# Editing a nanobody against a bacterial poly(A) polymerase

The target was a poly(A) polymerase from an unclassified bacterium, possibly a single domain of it, and the binder was a 125-residue nanobody.

Target sequence: MYKVNIRTIKNTDKFIQMVKNSSGSVFLEMPDETLCDLKQNTAALQMLRMINPGELWLDLFLTDAQDSYNFMAYMVGAGA

Starting nanobody: QVQLQESGGGLVQPGGSLRLSCAASGFTLSNYINGWFRQAPGKEREFVAASNVASGVTNYADSVKGRFTISTDNAKNTVYLQMNSLNSGDTAVYYCAAWRLKRTPGRGSTLVMYWGQGTQVTVSS

Structure prediction before any mutation:
């Protein structure tokens, strides 16, 4: 599984679209360390639209390598 | 013990009104995004309304805008859904929900999500 750290989300609609268009699964961690699949939990995804984007420190766990690259390129501006 | 408990569902005629209530215990509702979802038989659960008490922002599904109003009473730790001009498409089990991202030292933010057990709303002609 690949991990991408998201510091902020400035465009929540774009972020949600990237999740929906992912080839693999996109997970968030829950407090008990189980994983919530955002593609299977549309309620959680809809509610991400209302979170103030500030500094989130959000770890995404991804099952597809190309998806992980796409999220890194989008969100964290990792050195090319 | 964390709990969300819905009440106020029932049978109502088209054009009628209902007010749903959701009382939270074990946590402070105003620290969360509070909302309502609904699920009709054979359909996926769909978003209805949500309120971010901290920012003052509310959001509604297009199908309920102008007819439904979400509100909160922080002293009672309760979120409400006022439903007016009901029609048969509003028949569903309505679920109260509360969400936040919680920062935990040494971890990324985690998704905290609580759900009520649901209350039935039936609009019959």

The site had two adjoining parts. A largely nonpolar helical stretch of the target, from Ala43 to Met50, faced the nanobody's CDR1, CDR2, framework and part of CDR3. Beside it, the target's Leu28 to Pro31 and Leu56 to Asp59, a mix of strand and loop, met the long CDR3. Residues are numbered sequentially along each chain, without an antibody numbering scheme.

All structures and binding changes described here were computed, and none was measured in a laboratory. Each step edited the running best and was compared with it.

## Step 1: V57R + T110L

The binder's Val57, in CDR2, only grazed the target's Met50, while Thr110, in CDR3, lay against the target's Glu29, Met30 and Pro31. The pair of edits was predicted to boost binding and became the running best.

Arg57 rested on Met50 and hydrogen-bonded to the target backbone at Arg49 and Ile51. Leu110 covered Glu29 and Pro31, and the binder's Trp99 gained contact with the target's Leu48 and Ile51. Arginine can reach exposed carbonyls and leucine suits a proline ring, but this step could not separate their contributions.

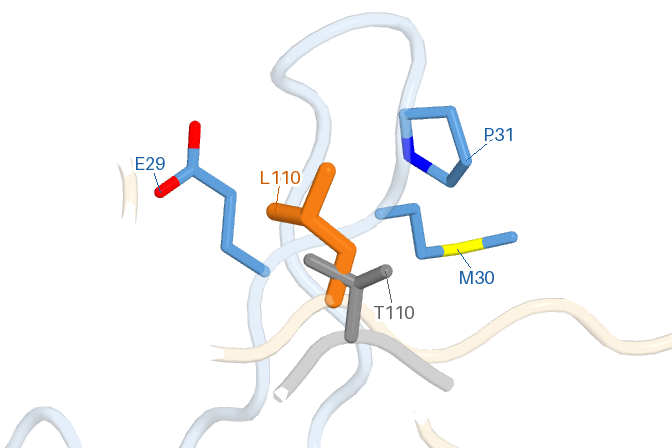
T110L beside the target's Glu29, Met30 and Pro31, with the old side chain gray, the new one orange and target residues blue. These views use one predicted model apiece and draw its polar contacts as dashes; some don't hold up in repeat predictions, and the text doesn't count them.

## Step 2: R107L + S109F

In CDR3, Arg107 formed a salt bridge with the target's Glu29 and hydrogen bonds to the backbone of Met30 and Pro31. Ser109 touched the target's Trp57 and hydrogen-bonded to it and to Asp59. Replacing both was expected to reduce affinity sharply, and the edits were dropped.

Leu107 merely brushed Trp57. Phe109 lay against the target's Leu56 and Trp57, with a backbone hydrogen bond to the latter. The added nonpolar contact apparently could not replace the lost polar interactions.

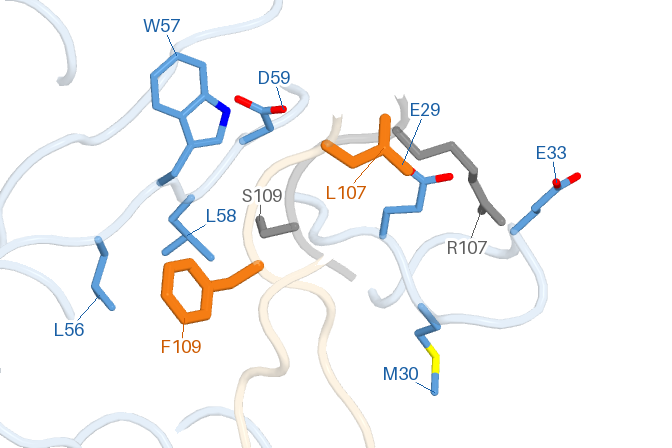
R107L and S109F with target residues including Glu29, Met30, Leu56, Trp57 and Asp59.

## Step 3: V112A + M113F

Further along CDR3, Val112 sat against the target's Pro31, and Met113 against its Ala43 and Ala44. This combination was predicted to be severely damaging and was not kept.

Ala112 hardly reached Pro31, Phe113 met the same two alanines, and the binder's Arg107 lost its hydrogen bonds to the target backbone. Less cover for the proline and a rigid ring against the helix may both have cost something.

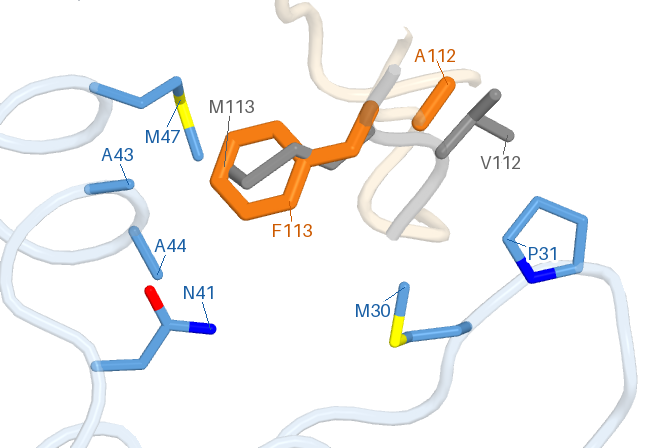
V112A and M113F near the target's Pro31, Ala43, Ala44 and Met47.

## Step 4: M113F

Here the binder's Met113, which touched the target's Ala43 and Ala44, was changed alone. The edit was predicted to diminish binding, so methionine stayed.

Phe113 additionally reached the target's Met47, but hydrogen bonds shifted around the binder's Arg107 and Ser109. A flexible chain may fit this spot better than a ring. The milder loss than in step 3 suggested that V112A had done harm there too.

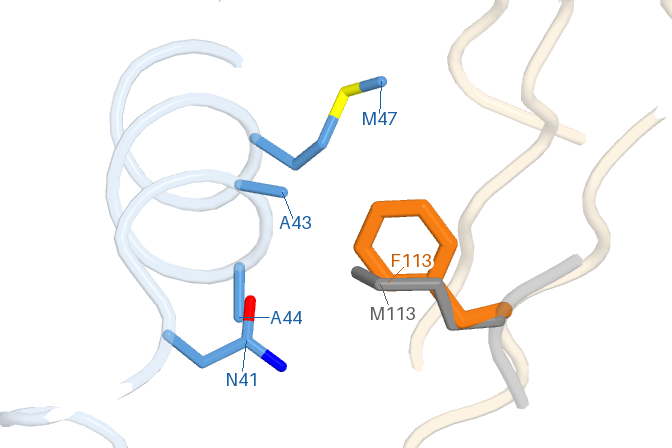
M113F against the target's Asn41, Ala43, Ala44 and Met47.

## Step 5: R107S

The binder's Arg107, which paired with the target's Glu29 and bonded to the nearby backbone, became serine. Affinity was expected to fall, and the running best stood.

Ser107 made only glancing contact with the target's Asn5, Trp57 and Asp59. Like leucine in step 2, it lacked the reach and charge to engage Glu29, a plausible contributor to both losses.

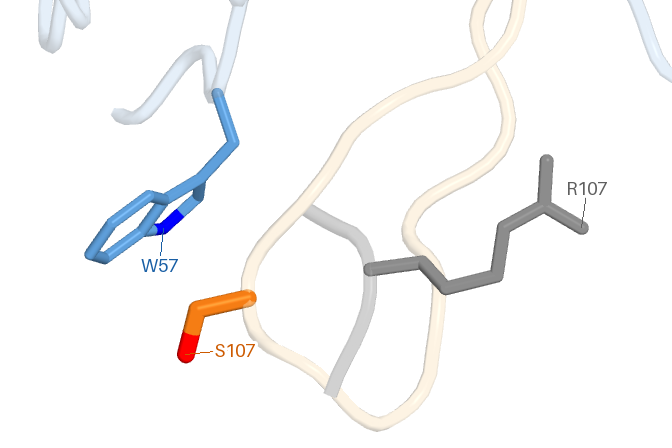
R107S near the target's Trp57, with the old binder laid onto the new pose.

## Step 6: L110M

The binder's Leu110 lay across the target's Glu29 and Pro31. Methionine in its place was predicted to be damaging and was set aside.

Met110 touched Met30 as well, but the binder's Arg107 lost its bonds to the backbone of that same segment. Leucine's compact, branched shape may sit more securely here, so touching more residues need not mean a better fit.

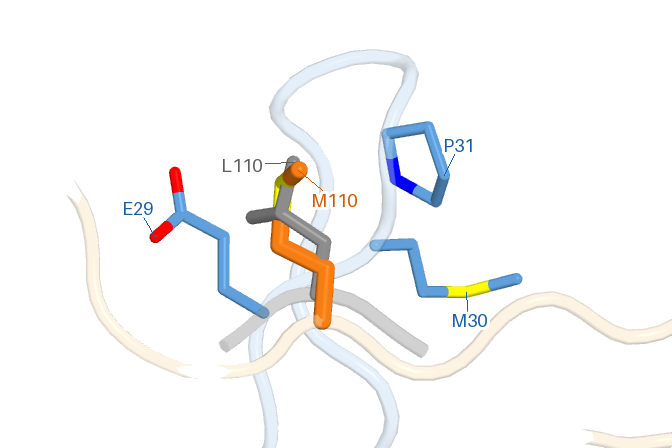
L110M over the target's Glu29, Met30 and Pro31.

## Step 7: S51T

Ser51, in CDR2, had only marginal contact with the target's Met50. Threonine was predicted to be tolerated, with no real change in binding, and was not adopted.

Thr51 remained just as peripheral, so its extra methyl group apparently found nothing to engage.

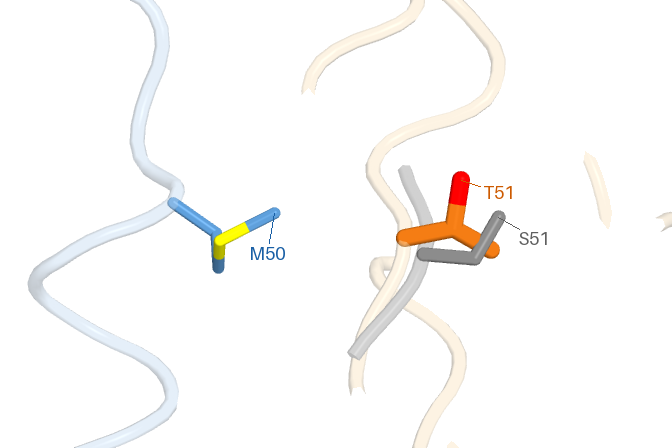
S51T beside the target's Met50.

## Step 8: A97Q

Ala97, at the base of CDR3, scarcely reached the target's Met47. Glutamine was expected to leave affinity about the same, and the running best was unchanged.

Gln97 did reach Met47, as did the binder's Ala50, while Arg107 lost its bonds to the target backbone. Any benefit from filling the space may have been offset by placing a polar amide against a nonpolar surface.

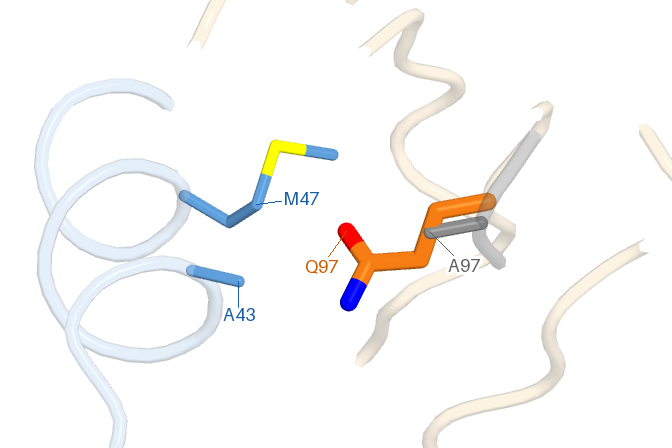
A97Q facing the target's Ala43 and Met47.

## Step 9: A97M

The binder's Ala97, with its faint contact to the target's Met47, was next changed to methionine. This was predicted to be advantageous and was carried forward.

Met97 lay against both Ala43 and Met47 of the target. Methionine is similar to glutamine in length but nonpolar, which probably suited the helix better. The binder's Arg107 again lost its bonds to the target backbone, so that loss alone was unlikely to explain the earlier setbacks.

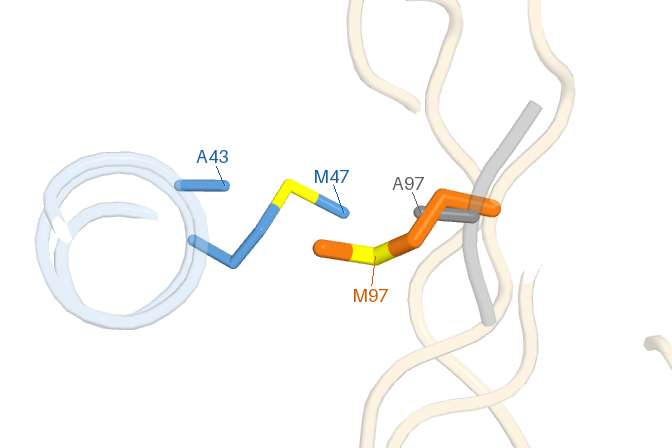
A97M facing the target's Ala43 and Met47.

## Step 10: L111V

Leu111, in CDR3, nestled against the target's Leu28 and Cys36 and shared a backbone hydrogen bond with Glu29. Valine was predicted to diminish binding and was discarded.

Val111 kept that bond and the Leu28 contact, but touched Met30 instead of Cys36. The binder's Leu110 also came away from the target's Pro31. The shorter side chain probably filled the space less well.

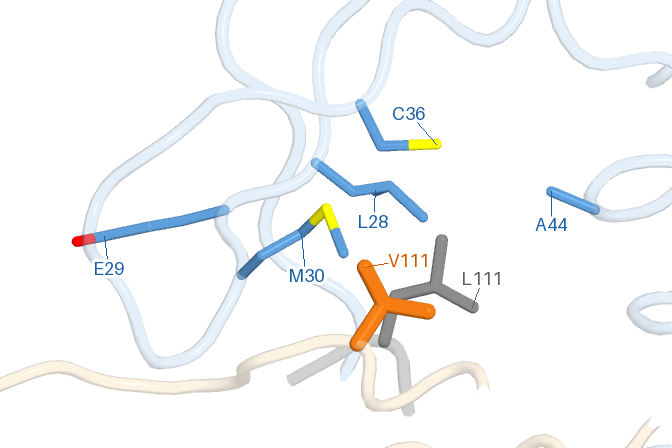
L111V among the target's Leu28, Glu29, Met30, Cys36 and Ala44.

## Step 11: L111F

The binder's Leu111, seated against the target's Leu28 and Cys36, was enlarged to phenylalanine. Affinity was expected to drop, so leucine remained.

Phe111 retained leucine's contacts and added the target's Ala44. Elsewhere, hydrogen bonds were lost between the two chains' Asn52 residues and between the backbones of the binder's Ser109 and the target's Trp57. The ring may have been too bulky to fit without shifting its neighbors.

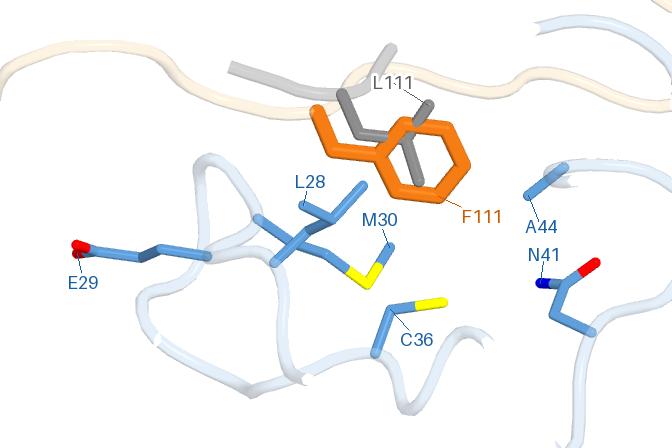
L111F among the target's Leu28, Glu29, Cys36, Asn41 and Ala44.

## Step 12: S55A + L111I

Ser55, in CDR2, just skimmed the target's Asn52, while Leu111 met the target's Leu28 and Cys36. Together these edits were predicted to diminish binding greatly, and neither was retained.

Both new residues kept their predecessors' contacts, although the binder's Met113 left the target's Ala44. The contacts did not explain so large a loss. Isoleucine branches close to the backbone, as valine does, and may fit poorly, but S55A could also have contributed.

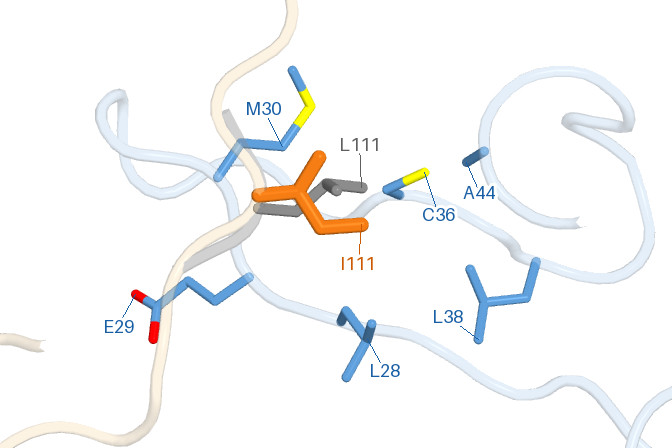
L111I among the target's Leu28, Glu29, Met30, Cys36, Leu38 and Ala44.

## Step 13: N52L

The binder's Asn52, in CDR2, hydrogen-bonded to the target's Met50 backbone and to the target's own Asn52. Leucine was predicted to be highly damaging and was rejected.

Leu52 made only slight contact with either residue, and a new bond from the binder's Arg57 to the Met50 backbone did not compensate. Since leucine is close to asparagine in size, the missing amide was the likely cause.

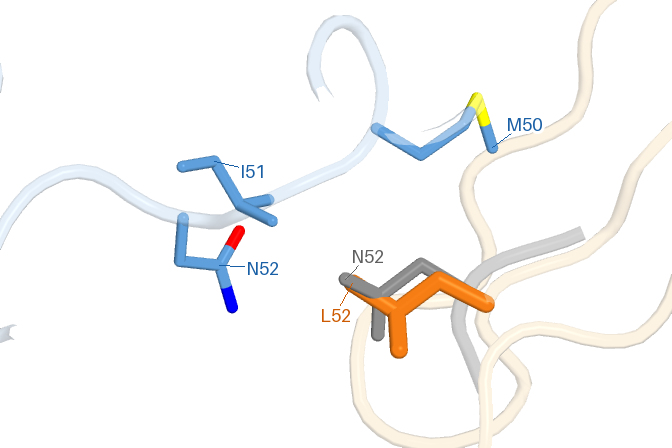
N52L beside the target's Met50, Ile51 and Asn52.

## Step 14: R57V

The binder's Arg57 rested on the target's Met50 and bonded to the Arg49 backbone. Restoring the original valine was predicted to be tolerated, with binding essentially unchanged, so arginine stayed.

Val57 kept the Met50 contact without the hydrogen bond, which evidently added little. This suggested that T110L had supplied most of the gain in step 1, although Met97 had been introduced since.

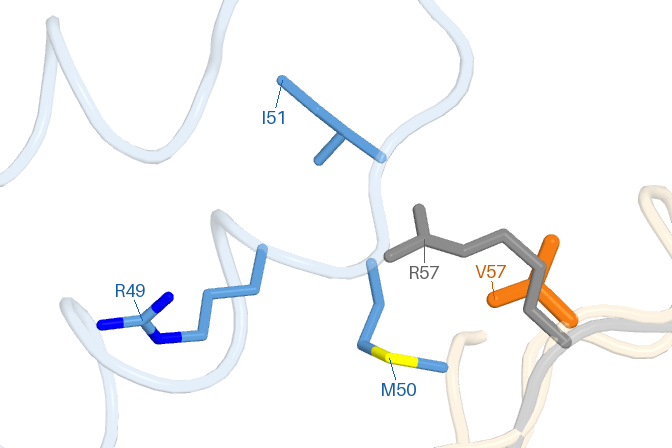
R57V near the target's Arg49, Met50 and Ile51.

## Step 15: S109G

The binder's Ser109 hydrogen-bonded to the target backbone at Leu56 and Trp57 through its side chain, and to Trp57 through its own backbone. Glycine was expected to reduce affinity and was not kept.

Gly109 preserved only the bond between backbones. Losing the hydroxyl, also absent from Phe109 in step 2, probably loosened the loop's hold, and glycine's flexibility may have added to the cost.

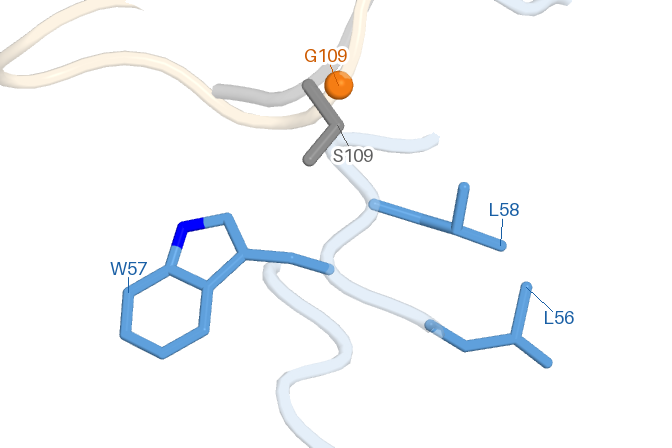
S109G alongside the target's Leu56, Trp57 and Leu58.

## Step 16: A50V + R103K

Ala50, in CDR2, touched the target's Met47 and Met50, and Arg103, in CDR3, lay against the target's Trp57. The pair was predicted to be damaging, leaving the running best in place.

Val50 touched only Met50, Lys103 had no consistent target contact, and the bond between the two Asn52 residues disappeared. Valine may have crowded the helix, and lysine lacks arginine's flat group for lying against an aromatic ring. Either could have been responsible.

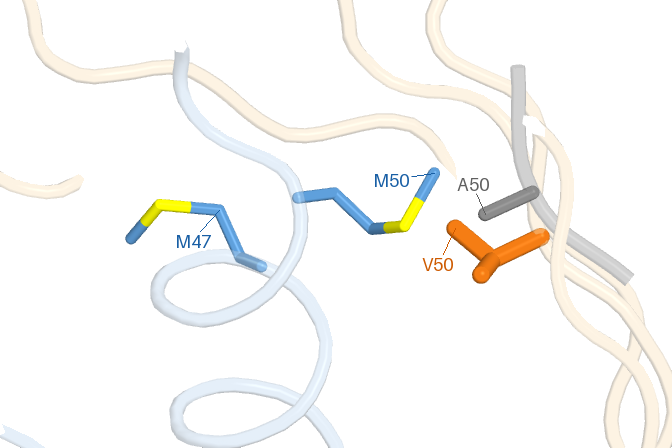
A50V against the target's Met47 and Met50.

## Step 17: N34M

Asn34, in CDR1, made only fleeting contact with the target's Met47. Methionine was expected to enhance affinity, and this design became the running best.

Met34 was no more engaged with Met47, so the contacts did not account for the gain. It may have improved packing within the nanobody and steadied the loops.

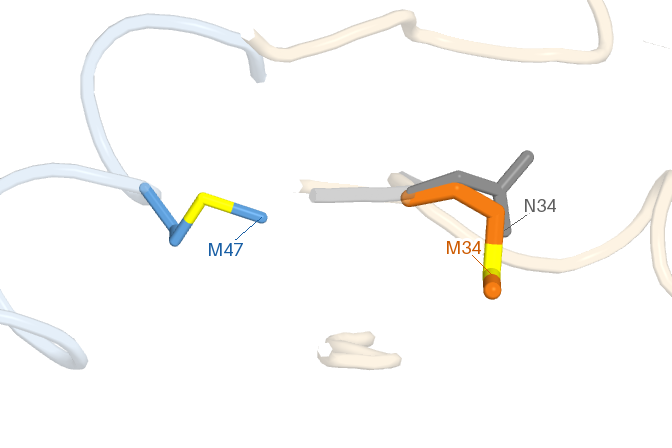
N34M near the target's Met47.

## Step 18: L110G

The binder's Leu110 now covered the target's Glu29, Met30 and Pro31. Removing its side chain was predicted to diminish binding drastically, and the edit was abandoned.

Gly110 retained only a trace of contact with Glu29, and a new salt bridge from the binder's Arg107 to the target's Glu33 did not make up for it. Lost packing and a floppier loop were the likely causes.

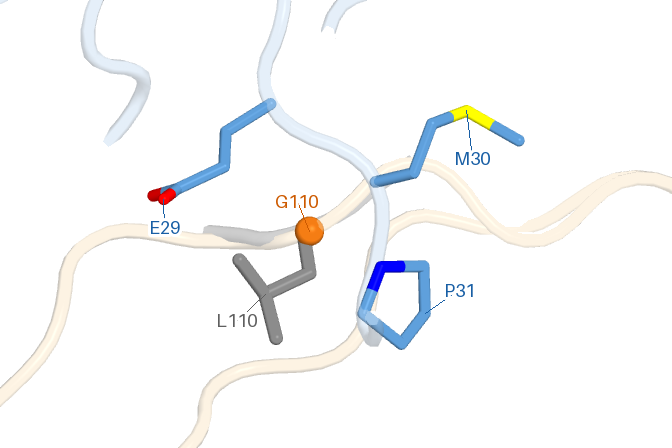
L110G over the target's Glu29, Met30 and Pro31.

## The resulting design

The overall best came from step 17 and carried N34M + V57R + A97M + T110L. It was predicted to bind far better than the starting nanobody, and its interface was modelled with confidence.

Final nanobody: QVQLQESGGGLVQPGGSLRLSCAASGFTLSNYIMGWFRQAPGKEREFVAASNVASGRTNYADSVKGRFTISTDNAKNTVYLQMNSLNSGDTAVYYCMAWRLKRTPGRGSLLVMYWGQGTQVTVSS

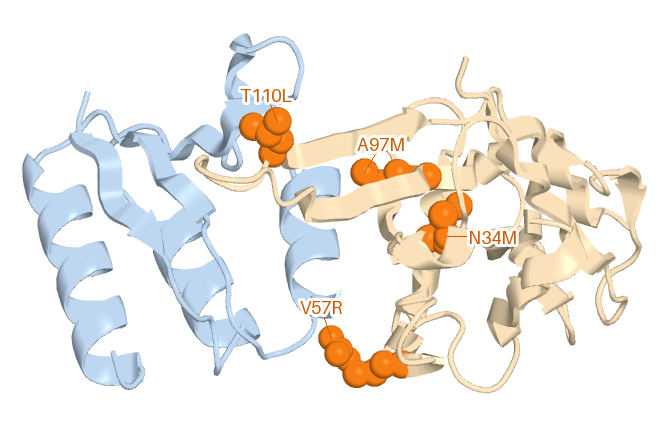
The whole final complex, with the target pale blue, the binder pale orange and the side chains that differ from the start as orange spheres.

## What the predictions favor against this target

The predictions favored nonpolar cover for the target's helix, especially Ala43, Met47 and Met50. The binder's Ile33, Phe37, Ala50, Met97, Trp99, Met113 and Trp115 supplied it, with methionine preferred to alanine or glutamine at 97 and to phenylalanine at 113. Methionine was also favored at 34, perhaps indirectly.

Along the target's Leu28 to Pro31, shape appeared to matter as much as hydrophobicity. Leucine was the preferred residue at binder positions 110 and 111, and the results supported keeping Val112 against the target's Pro31.

A few polar binder residues were worth preserving: Asn52 for its bonds near the helix end, and Ser109 for those to the backbone around the target's Trp57. Arginine was preferred at 107, although it was not among the final model's listed contacts. Binder positions 51 and 57 accepted the alternatives tried.

The predictions argued against replacing those hydrogen-bonding groups with nonpolar ones, fitting aromatic rings at 111 or 113, and putting glycine at 109 or 110.